# Shaping a nanobody against an HTH OST-type domain-containing protein

An arginine extends its long, positively charged side chain from one helix of the target, an HTH OST-type domain-containing protein from Pseudomonadota. Nearby lie a second helix, rich in isoleucine, and a loop carrying a run of threonines. The binder facing this site is a nanobody, a single antibody domain whose framework supports the loops CDR1, CDR2 and CDR3.

Target sequence, possibly one domain of the protein: MIDANIPRLAVFIDGDNVSAAYAEVILEEIASFGEISLRRIYGDFSSSRMNRWSDNQVQFGIVAQHVPSTTTGKNASDIALVIDAIDQLHSGLYDGFFIVSSDGDYTRLAHRIREEGVHVYGIGERKTPEAFRMACKRFIYIENLLPKAEDAKTGPAVEKADLNFAYNRIRTALRAVNDGNGEVHLSQVVQELNKRYPDFDPRSFGKKRLLELIEEISKFKVTKQGNVVFVQEKVKQK

Starting nanobody: QVQLQESGGGLVQAGGSLRLSCAASGSISDDDVVGWYRQAPGKQREFVAISHQGELTYAGSVKGRFTISRDNAKNTVYLQMNSLEPEDTAVYYCNVFKDWDVYWGQGTQVTVSA

This is the structural model for those sequences.
Amino acid sequence: MIDANIPRLAVFIDGDNVSAAYAEVILEEIASFGEISLRRIYGDFSSSRMNRWSDNQVQFGIVAQHVPSTTTGKNASDIALVIDAIDQLHSGLYDGFFIVSSDGDYTRLAHRIREEGVHVYGIGERKTPEAFRMACKRFIYIENLLPKAEDAKTGPAVEKADLNFAYNRIRTALRAVNDGNGEVHLSQVVQELNKRYPDFDPRSFGKKRLLELIEEISKFKVTKQGNVVFVQEKVKQK
Amino acid sequence: QVQLQESGGGLVQAGGSLRLSCAASGSISDDDVVGWYRQAPGKQREFVAISHQGELTYAGSVKGRFTISRDNAKNTVYLQMNSLEPEDTAVYYCNVFKDWDVYWGQGTQVTVSA
Repeated sequence: MIDANIPRLAVFIDGDNVSAAYAEVILEEIASFGEISLRRIYGDFSSSRMNRWSDNQVQFGIVAQHVPSTTTGKNASDIALVIDAIDQLHSGLYDGFFIVSSDGDYTRLAHRIREEGVHVYGIGERKTPEAFRMACKRFIYIENLLPKAEDAKTGPAVEKADLNFAYNRIRTALRAVNDGNGEVHLSQVVQELNKRYPDFDPRSFGKKRLLELIEEISKFKVTKQGNVVFVQEKVKQK
Repeated sequence: QVQLQESGGGLVQAGGSLRLSCAASGSISDDDVVGWYRQAPGKQREFVAISHQGELTYAGSVKGRFTISRDNAKNTVYLQMNSLEPEDTAVYYCNVFKDWDVYWGQGTQVTVSA
């Protein structure tokens, strides 16, 4: 146990593709993973959209890297973000990197960071490219961080069909770690889910914790023994 | 591996011009990102200019005054600095992003006197 070794985190924000309105909820979520030692934002601060980020820079201690857009619309700020992220990776100072973007494809950057044995996490809206989301150790949807639940969302809804999707993913993870007695420790299910599905999140289904989601799915049985929780598929009666 | 060596820095009066050069030990191509950054005393290193696949991007503070160019056949990157101001005083670093790695030069001092 090294309790004094809080993970040190570097945060890179693609300011051209993330609304400043989300700054607080994003940084709060990242802080649950460790200590944020570096927080930088990249974008064209001459635009009115980036003006709101200027206010957040002071409030949240975010260091801005201003990269003007070209008339051809090419993403120089994306390049600047990537260069800086790799430069910081070479420093060896950080245990994890957060890449915050709703529209950029940072798949290759995520792979490059993981090649060095460093954790890479993504945060963005549901429109974030799938290849990038799957390249991350974890990917967190901004829609799941908003103070109010989004009852009218563009992705999977908390309908019966969405619960079937969750069931299938949980079932796959459970069967992958099942040792033959049918019961699996909840922590093993969580670890396998995160390994297989970086963007799987109980909050996408209206639940704060995986256990709450599993308890809503009638095909699973939950057994609690003190502070330990076990999960199994229910046996069909024939 | 790419090694980078800047040259062309020095002392210049406000309103003057300097041309920085950066020699690369390995080949560079249009797919590689080349750029210039600068760091004034007590400040963080900041973006100045980037060239990638024919697209040129400049920091707002230098746009219209500075021009980045590259000669891939000579493996050299240039920064033409015109209408220099005392605020341009800094160590200027050449930068290459190639094969998903980042390379920096040692830097060259530019000092602009009032």

All structures and effects on binding here are computed from a model of the interface, and none is measured. Numbering runs sequentially along each chain and follows no antibody scheme. Every replacement is in the nanobody, and each variant is built on and compared with the working design, the best so far.

## 1. Leu56Asn and Phe97Tyr

Leu56 in CDR2 grazes target Thr70, while Phe97 in CDR3 rests against target Val82, Ile83 and Ile86. With asparagine and tyrosine in these places, the variant is predicted to bind more weakly and is set aside.

Both new residues keep the old contacts, which therefore leave the loss unexplained. Tyrosine's hydroxyl may be costly to bury among nonpolar side chains, though its effect cannot be separated from that of Asn56.

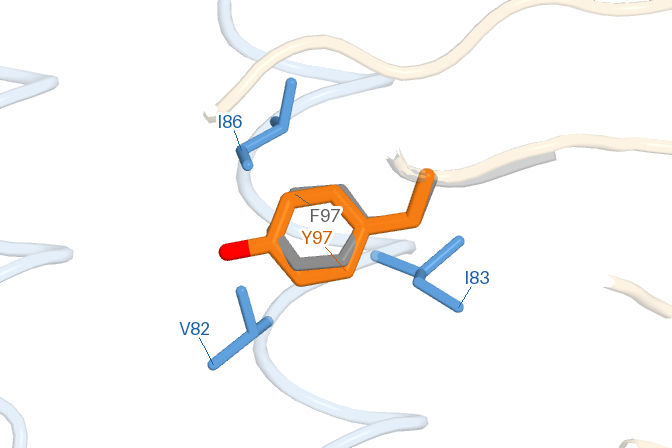
Phe97Tyr beside target Val82, Ile83 and Ile86, with the old side chain gray, the new one orange and the target's residues blue. Here and below, any dashes link polar atoms that lie close in one sampled model; some don't hold up in repeat predictions, and the text doesn't count them.

## 2. Phe97Trp

Tryptophan puts a larger ring system where Phe97 meets target Val82, Ile83 and Ile86. This replacement is expected to reduce affinity sharply, and Phe97 stays.

The model finds no reliable way to seat the nanobody. Since nothing else changes, a likely inference is that the indole is too bulky for the space against this helix.

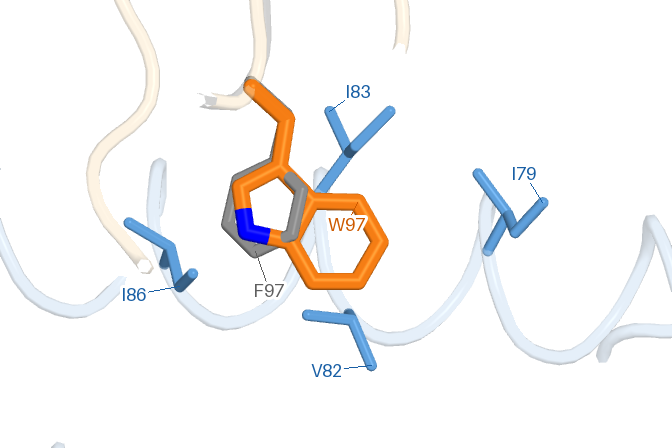
Phe97Trp with target Ile79, Val82, Ile83 and Ile86.

## 3. Leu56Ile and Phe97Tyr

Leu56, at the edge of target Thr70, becomes its isomer isoleucine, and tyrosine again replaces Phe97 on the Val82, Ile83 and Ile86 patch. Weaker binding is predicted, so the working design is unchanged.

The contacts again stay the same. Tyr97 has now fared poorly alongside both a polar and a nonpolar residue at 56, which casts suspicion on the tyrosine without isolating it.

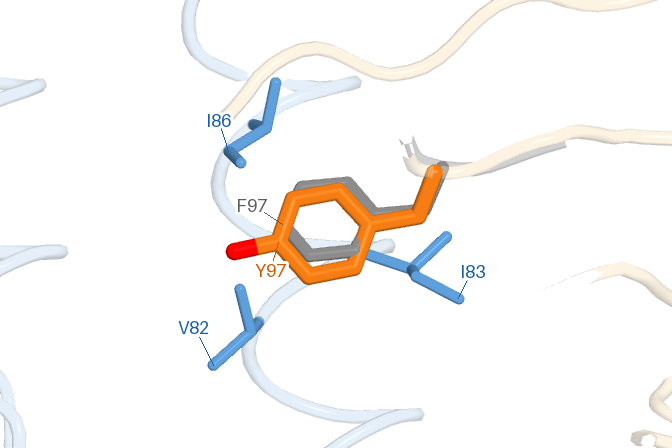
Phe97Tyr against target Val82, Ile83 and Ile86.

## 4. Phe97Leu and Asp101Thr

Leucine replaces the ring that lies on target Val82, Ile83 and Ile86. Threonine replaces Asp101 of CDR3, which hydrogen-bonds to target His90 and forms a salt bridge with Arg112. Together they are expected to reduce affinity, and neither is kept.

Leu97 reaches only Ile83, and Thr101 simply leans on His90, while the nanobody's Ile50 gains contact with target Ile79. Losing the charge that pairs with Arg112 is a plausible cost, but either replacement could contribute.

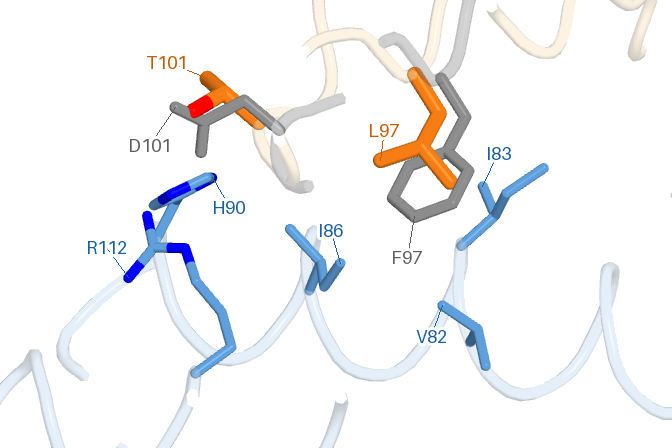
Phe97Leu and Asp101Thr with target Val82, Ile83, Ile86, His90 and Arg112.

## 5. His52Tyr and Val102Met

His52 in CDR2 lies against target Ile79, and Val102 in CDR3 against Ile83 and Ile86. Enlarging them to tyrosine and methionine gives a variant predicted to bind much more weakly, and it is dropped.

The modelled complex is too uncertain to assign contacts. Either larger side chain might crowd the helix, which the two positions approach at different points.

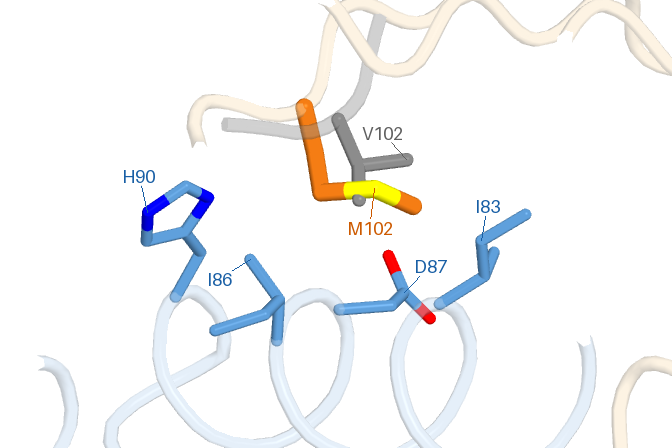
Val102Met near target Ile83, Ile86, Asp87 and His90.

## 6. Asn95Arg and Trp100Phe

Both replacements fall in CDR3. Asn95 only brushes target Ile83, whereas Trp100 spreads across Val82, Arg108, Leu109 and Arg112, with a backbone hydrogen bond to Arg112. The pair is expected to reduce affinity greatly, and the starting design remains in place.

No dependable binding arrangement emerges. Arginine may be hard to accommodate beside Ile83, or the phenyl ring may fit poorly at 100.

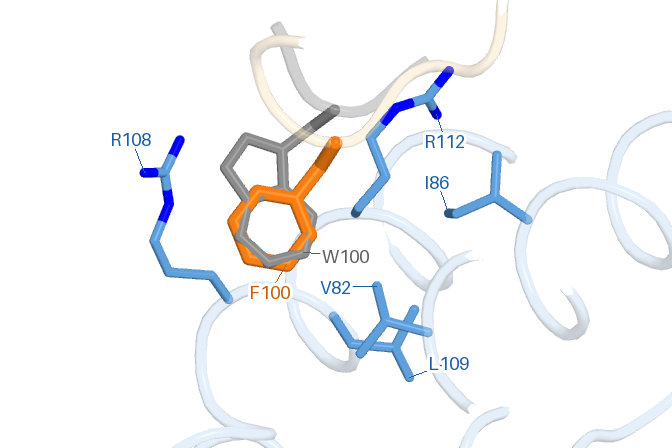
Trp100Phe among target Val82, Ile86, Arg108, Leu109 and Arg112.

## 7. Leu56Phe and Val102Gly

Phenylalanine replaces Leu56, which skims target Thr70, and glycine replaces Val102, which sits on Ile83 and Ile86. Predicted binding is far weaker, so both are discarded.

The model cannot place this variant with confidence. Glycine removes a nonpolar side chain and loosens the backbone, either of which could unsettle CDR3, although Phe56 may share the blame.

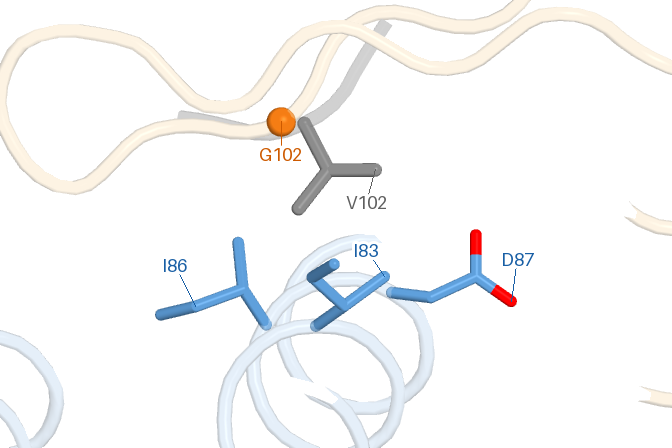
Val102Gly beside target Ile83, Ile86 and Asp87.

## 8. Trp100Glu

A negatively charged glutamate replaces Trp100, which contacts target Val82, Leu109, Arg108 and Arg112. The variant is predicted to bind more weakly and is not carried forward.

Glu100 touches Arg108, forms a salt bridge with it and preserves the backbone hydrogen bond to Arg112. However, the packing against Val82, Leu109 and Arg112 disappears. An exposed ion pair apparently does not repay that loss: arginines offer carbon chains to pack against as well as charges.

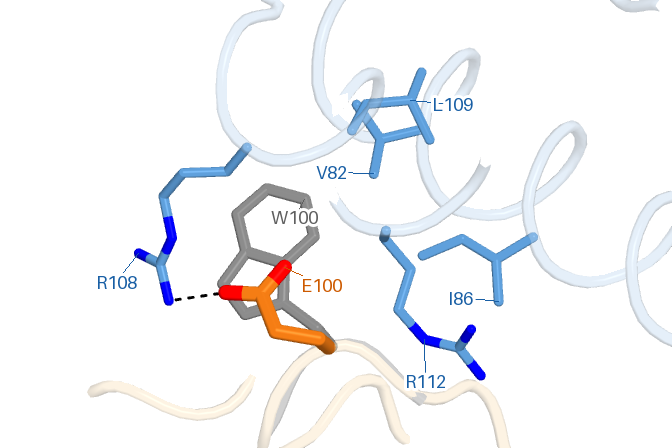
Trp100Glu with target Val82, Ile86, Arg108, Leu109 and Arg112.

## 9. Glu55Asp and Phe97Tyr

Glu55 in CDR2 hydrogen-bonds to target Thr72 and lies along Thr72 and Lys74. It is shortened to aspartate, while Phe97, on Val82, Ile83 and Ile86, becomes tyrosine. The combination is expected to reduce affinity, leaving the working design as it is.

Asp55 holds the hydrogen bond but loses the packing, and Tyr97 keeps the ring's contacts. Glutamate's extra reach may matter, but the tyrosine confounds the comparison.

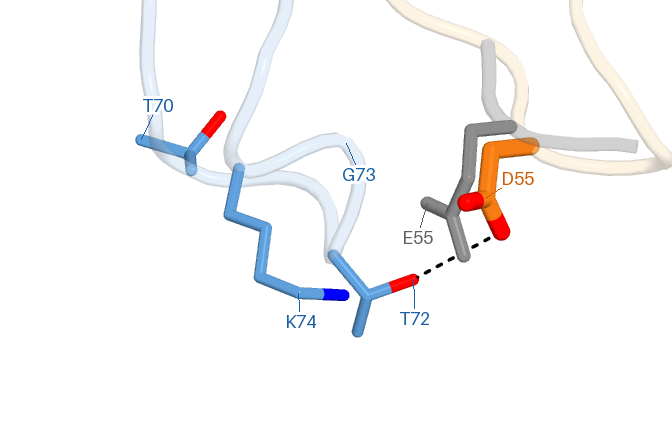
Glu55Asp beside target Thr70, Thr72, Gly73 and Lys74.

## 10. Tyr58Asp and Trp100Met

Aspartate replaces Tyr58 of CDR2, which has only slight contact with target Pro68. Methionine replaces Trp100 among target Val82, Arg108, Leu109 and Arg112. This variant is predicted to bind more tightly and becomes the working design.

Asp58 remains marginal to the interface. Met100 lacks the Val82 contact but retains the others, including the backbone hydrogen bond to Arg112. A flexible nonpolar chain may settle well between the arginines, though the contacts show no obvious gain and neither replacement is tested alone.

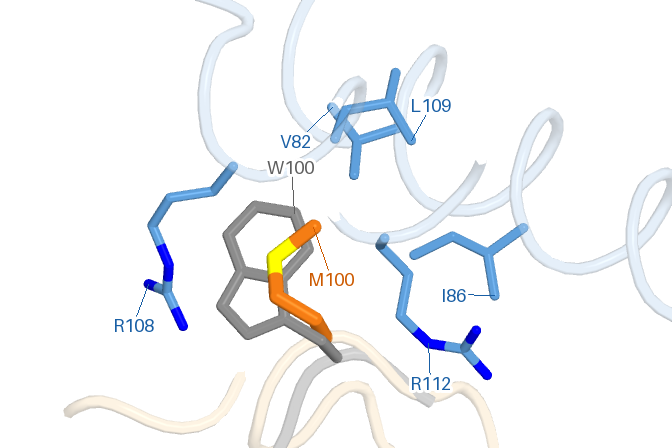
Trp100Met among target Val82, Ile86, Arg108, Leu109 and Arg112.

## 11. Phe97Leu

With Asp58 and Met100 in place, leucine replaces Phe97, which still contacts target Val82, Ile83 and Ile86. The replacement is expected to enhance affinity and joins the working design.

Leu97 touches Val82 and Ile83 but not Ile86. Elsewhere in the nanobody, Met100 now reaches Val82, and Trp104 stops packing against target Asp87. The smaller side chain may let CDR3 settle more comfortably on the helix. Variant 4 carries the same leucine with Thr101 and Trp100, so its poorer result may reflect those neighbors.

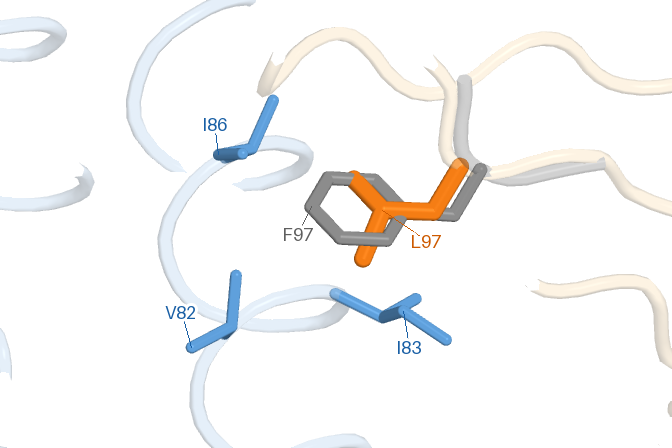
Phe97Leu against target Val82, Ile83 and Ile86.

## 12. Asp58Glu and Leu97Trp

Asp58, on the fringe of target Pro68, lengthens to glutamate, and Leu97, on Val82 and Ile83, grows to tryptophan. A large drop in affinity is predicted, and the working design keeps Asp58 and Leu97.

Glu58 stays peripheral. Trp97 adds target Ile79 to its contacts, while the nanobody's Glu55 loses its packing on Thr72. Together with variant 2, this suggests that an oversized ring at 97 disturbs the fit even when it touches more of the target.

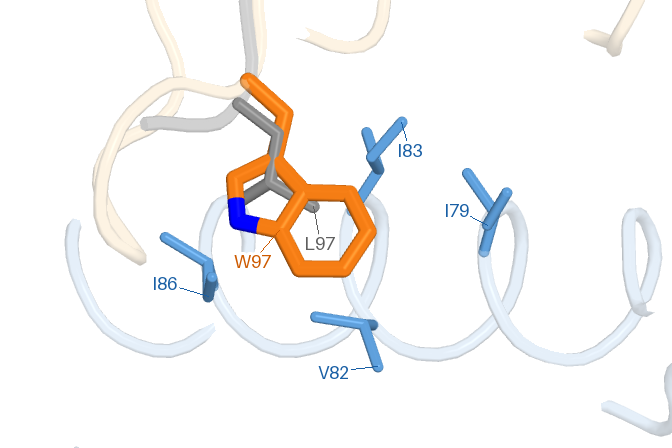
Leu97Trp with target Ile79, Val82, Ile83 and Ile86.

## 13. Ile50Phe and Ala59Ile

Both positions belong to CDR2. Ile50 rests on target Ile79, and Ala59 has no consistent contact. With phenylalanine and isoleucine there, the nanobody is predicted to bind more tightly, and both replacements are carried forward.

Phe50 spans target Ala76 and Ile79, and Ile59 grazes His66 and Pro68. Framework residues Tyr37 and Phe47 gain contact with target Ile83 and Pro68, respectively, and Glu55 adds a hydrogen bond to Thr70. Meanwhile, the nanobody's His52 leaves Ile79 and its Thr57 leaves Ala76. The ring may fill the space between loop and helix more fully, but the credit belongs to the pair.

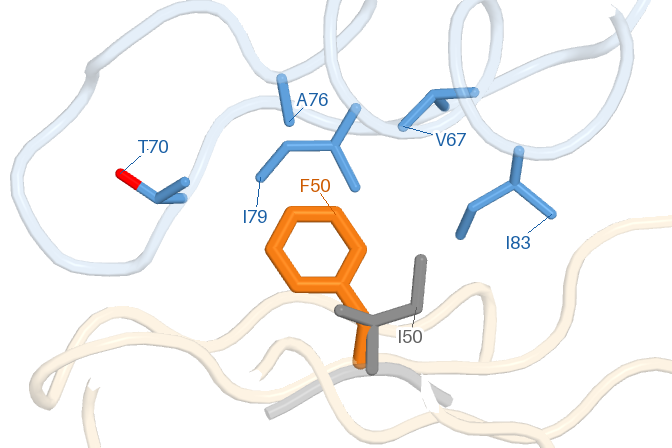
Ile50Phe with target Val67, Thr70, Ala76, Ile79 and Ile83.

## 14. Asp99Pro and Asp101Glu

In CDR3, proline replaces Asp99, which brushes target Arg108, and glutamate replaces Asp101, the salt-bridge partner of Arg112. These replacements are expected to reduce affinity markedly and are not kept.

Pro99 still brushes Arg108, but Glu101 loses the salt bridge and merely grazes Ile86. The nanobody's Tyr37 also parts from target Ile83, and Glu55 from Thr70. Charge alone seems insufficient: the longer side chain, or a loop constrained by proline, may misplace the carboxylate.

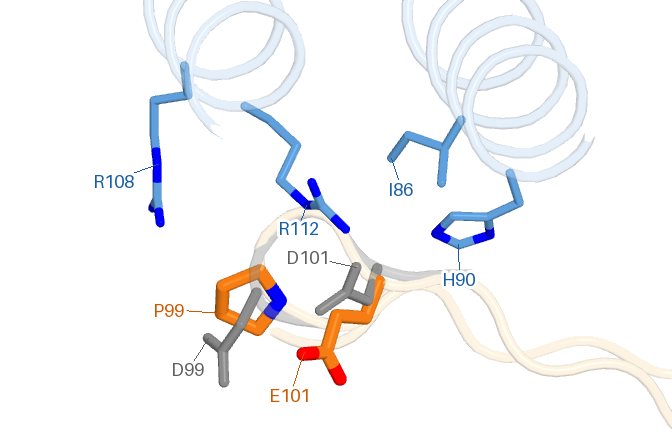
Asp101Glu and Asp99Pro with target Ile86, His90, Arg108 and Arg112.

## 15. Asp58Arg and Asn95Arg

Arginines replace Asp58 and Asn95, which lightly touch target Pro68 and Ile83, respectively. The variant is predicted to bind far more weakly, and the working design stands.

Arg58 hardly engages Pro68. Arg95 packs against Ile83, hydrogen-bonds to its backbone and pairs with target Asp87, while the nanobody's His52 regains Ile79. Yet the framework loses the Arg45 salt bridge to Asp87, the Tyr37 contact with Ile83 and the Phe47 contact with Val67. Arg95, also present in variant 6, may displace existing partners, though the charge reversal at 58 could contribute.

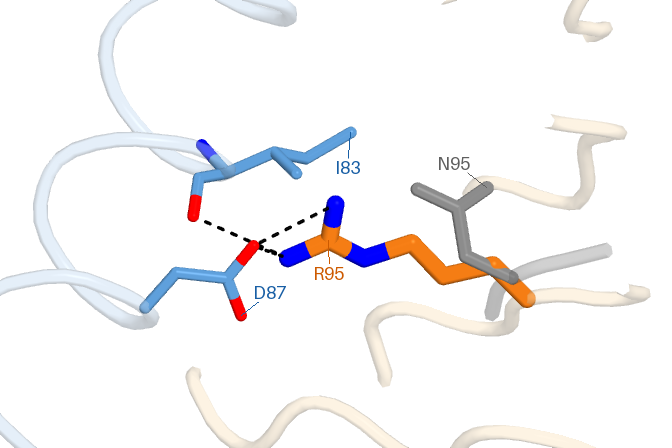
Asn95Arg beside target Ile83 and Asp87.

## The final design

The best design overall is variant 13, which carries Ile50Phe, Tyr58Asp, Ala59Ile, Phe97Leu and Trp100Met. Its interface is modelled with confidence, and it is predicted to bind far more tightly than the starting nanobody.

Final sequence: QVQLQESGGGLVQAGGSLRLSCAASGSISDDDVVGWYRQAPGKQREFVAFSHQGELTDIGSVKGRFTISRDNAKNTVYLQMNSLEPEDTAVYYCNVLKDMDVYWGQGTQVTVSA

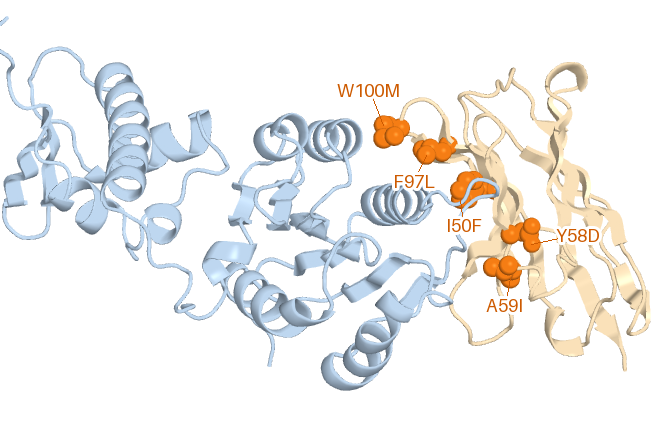
The final complex, with the target pale blue, the nanobody pale orange and the side chains that differ from the start as orange spheres.

## What this target wants from a binder

The predictions favor well-fitted nonpolar side chains along the target helix bearing Ile79, Val82, Ile83 and Ile86. The nanobody covers it with Val33, Tyr37, Phe50, Leu97, Val102 and Trp104. Leucine is preferred at 97 in the final setting, and flexible, nonpolar Met100 links this patch to target Arg108, Leu109 and Arg112.

Around that core, the predictions favor precisely placed polar groups. Asp101 pairs with target Arg112, Arg45 and Trp104 engage Asp87, and Gln44 hydrogen-bonds to Arg40. Along the target loop, Glu55 reaches Thr70, Thr72 and Lys74, Leu56 and Thr57 hydrogen-bond to the backbone, and Phe47 covers Val67 and Pro68.

The clearest things to avoid are tryptophan at 97 and glutamate at 100, each unfavorable as a lone replacement. Paired replacements also argue, less directly, against tyrosine at 97, arginine at 95, and altering Glu55, Asp101 or Val102. At this site, the predictions reward a new contact mainly when it suits the fit of the whole interface.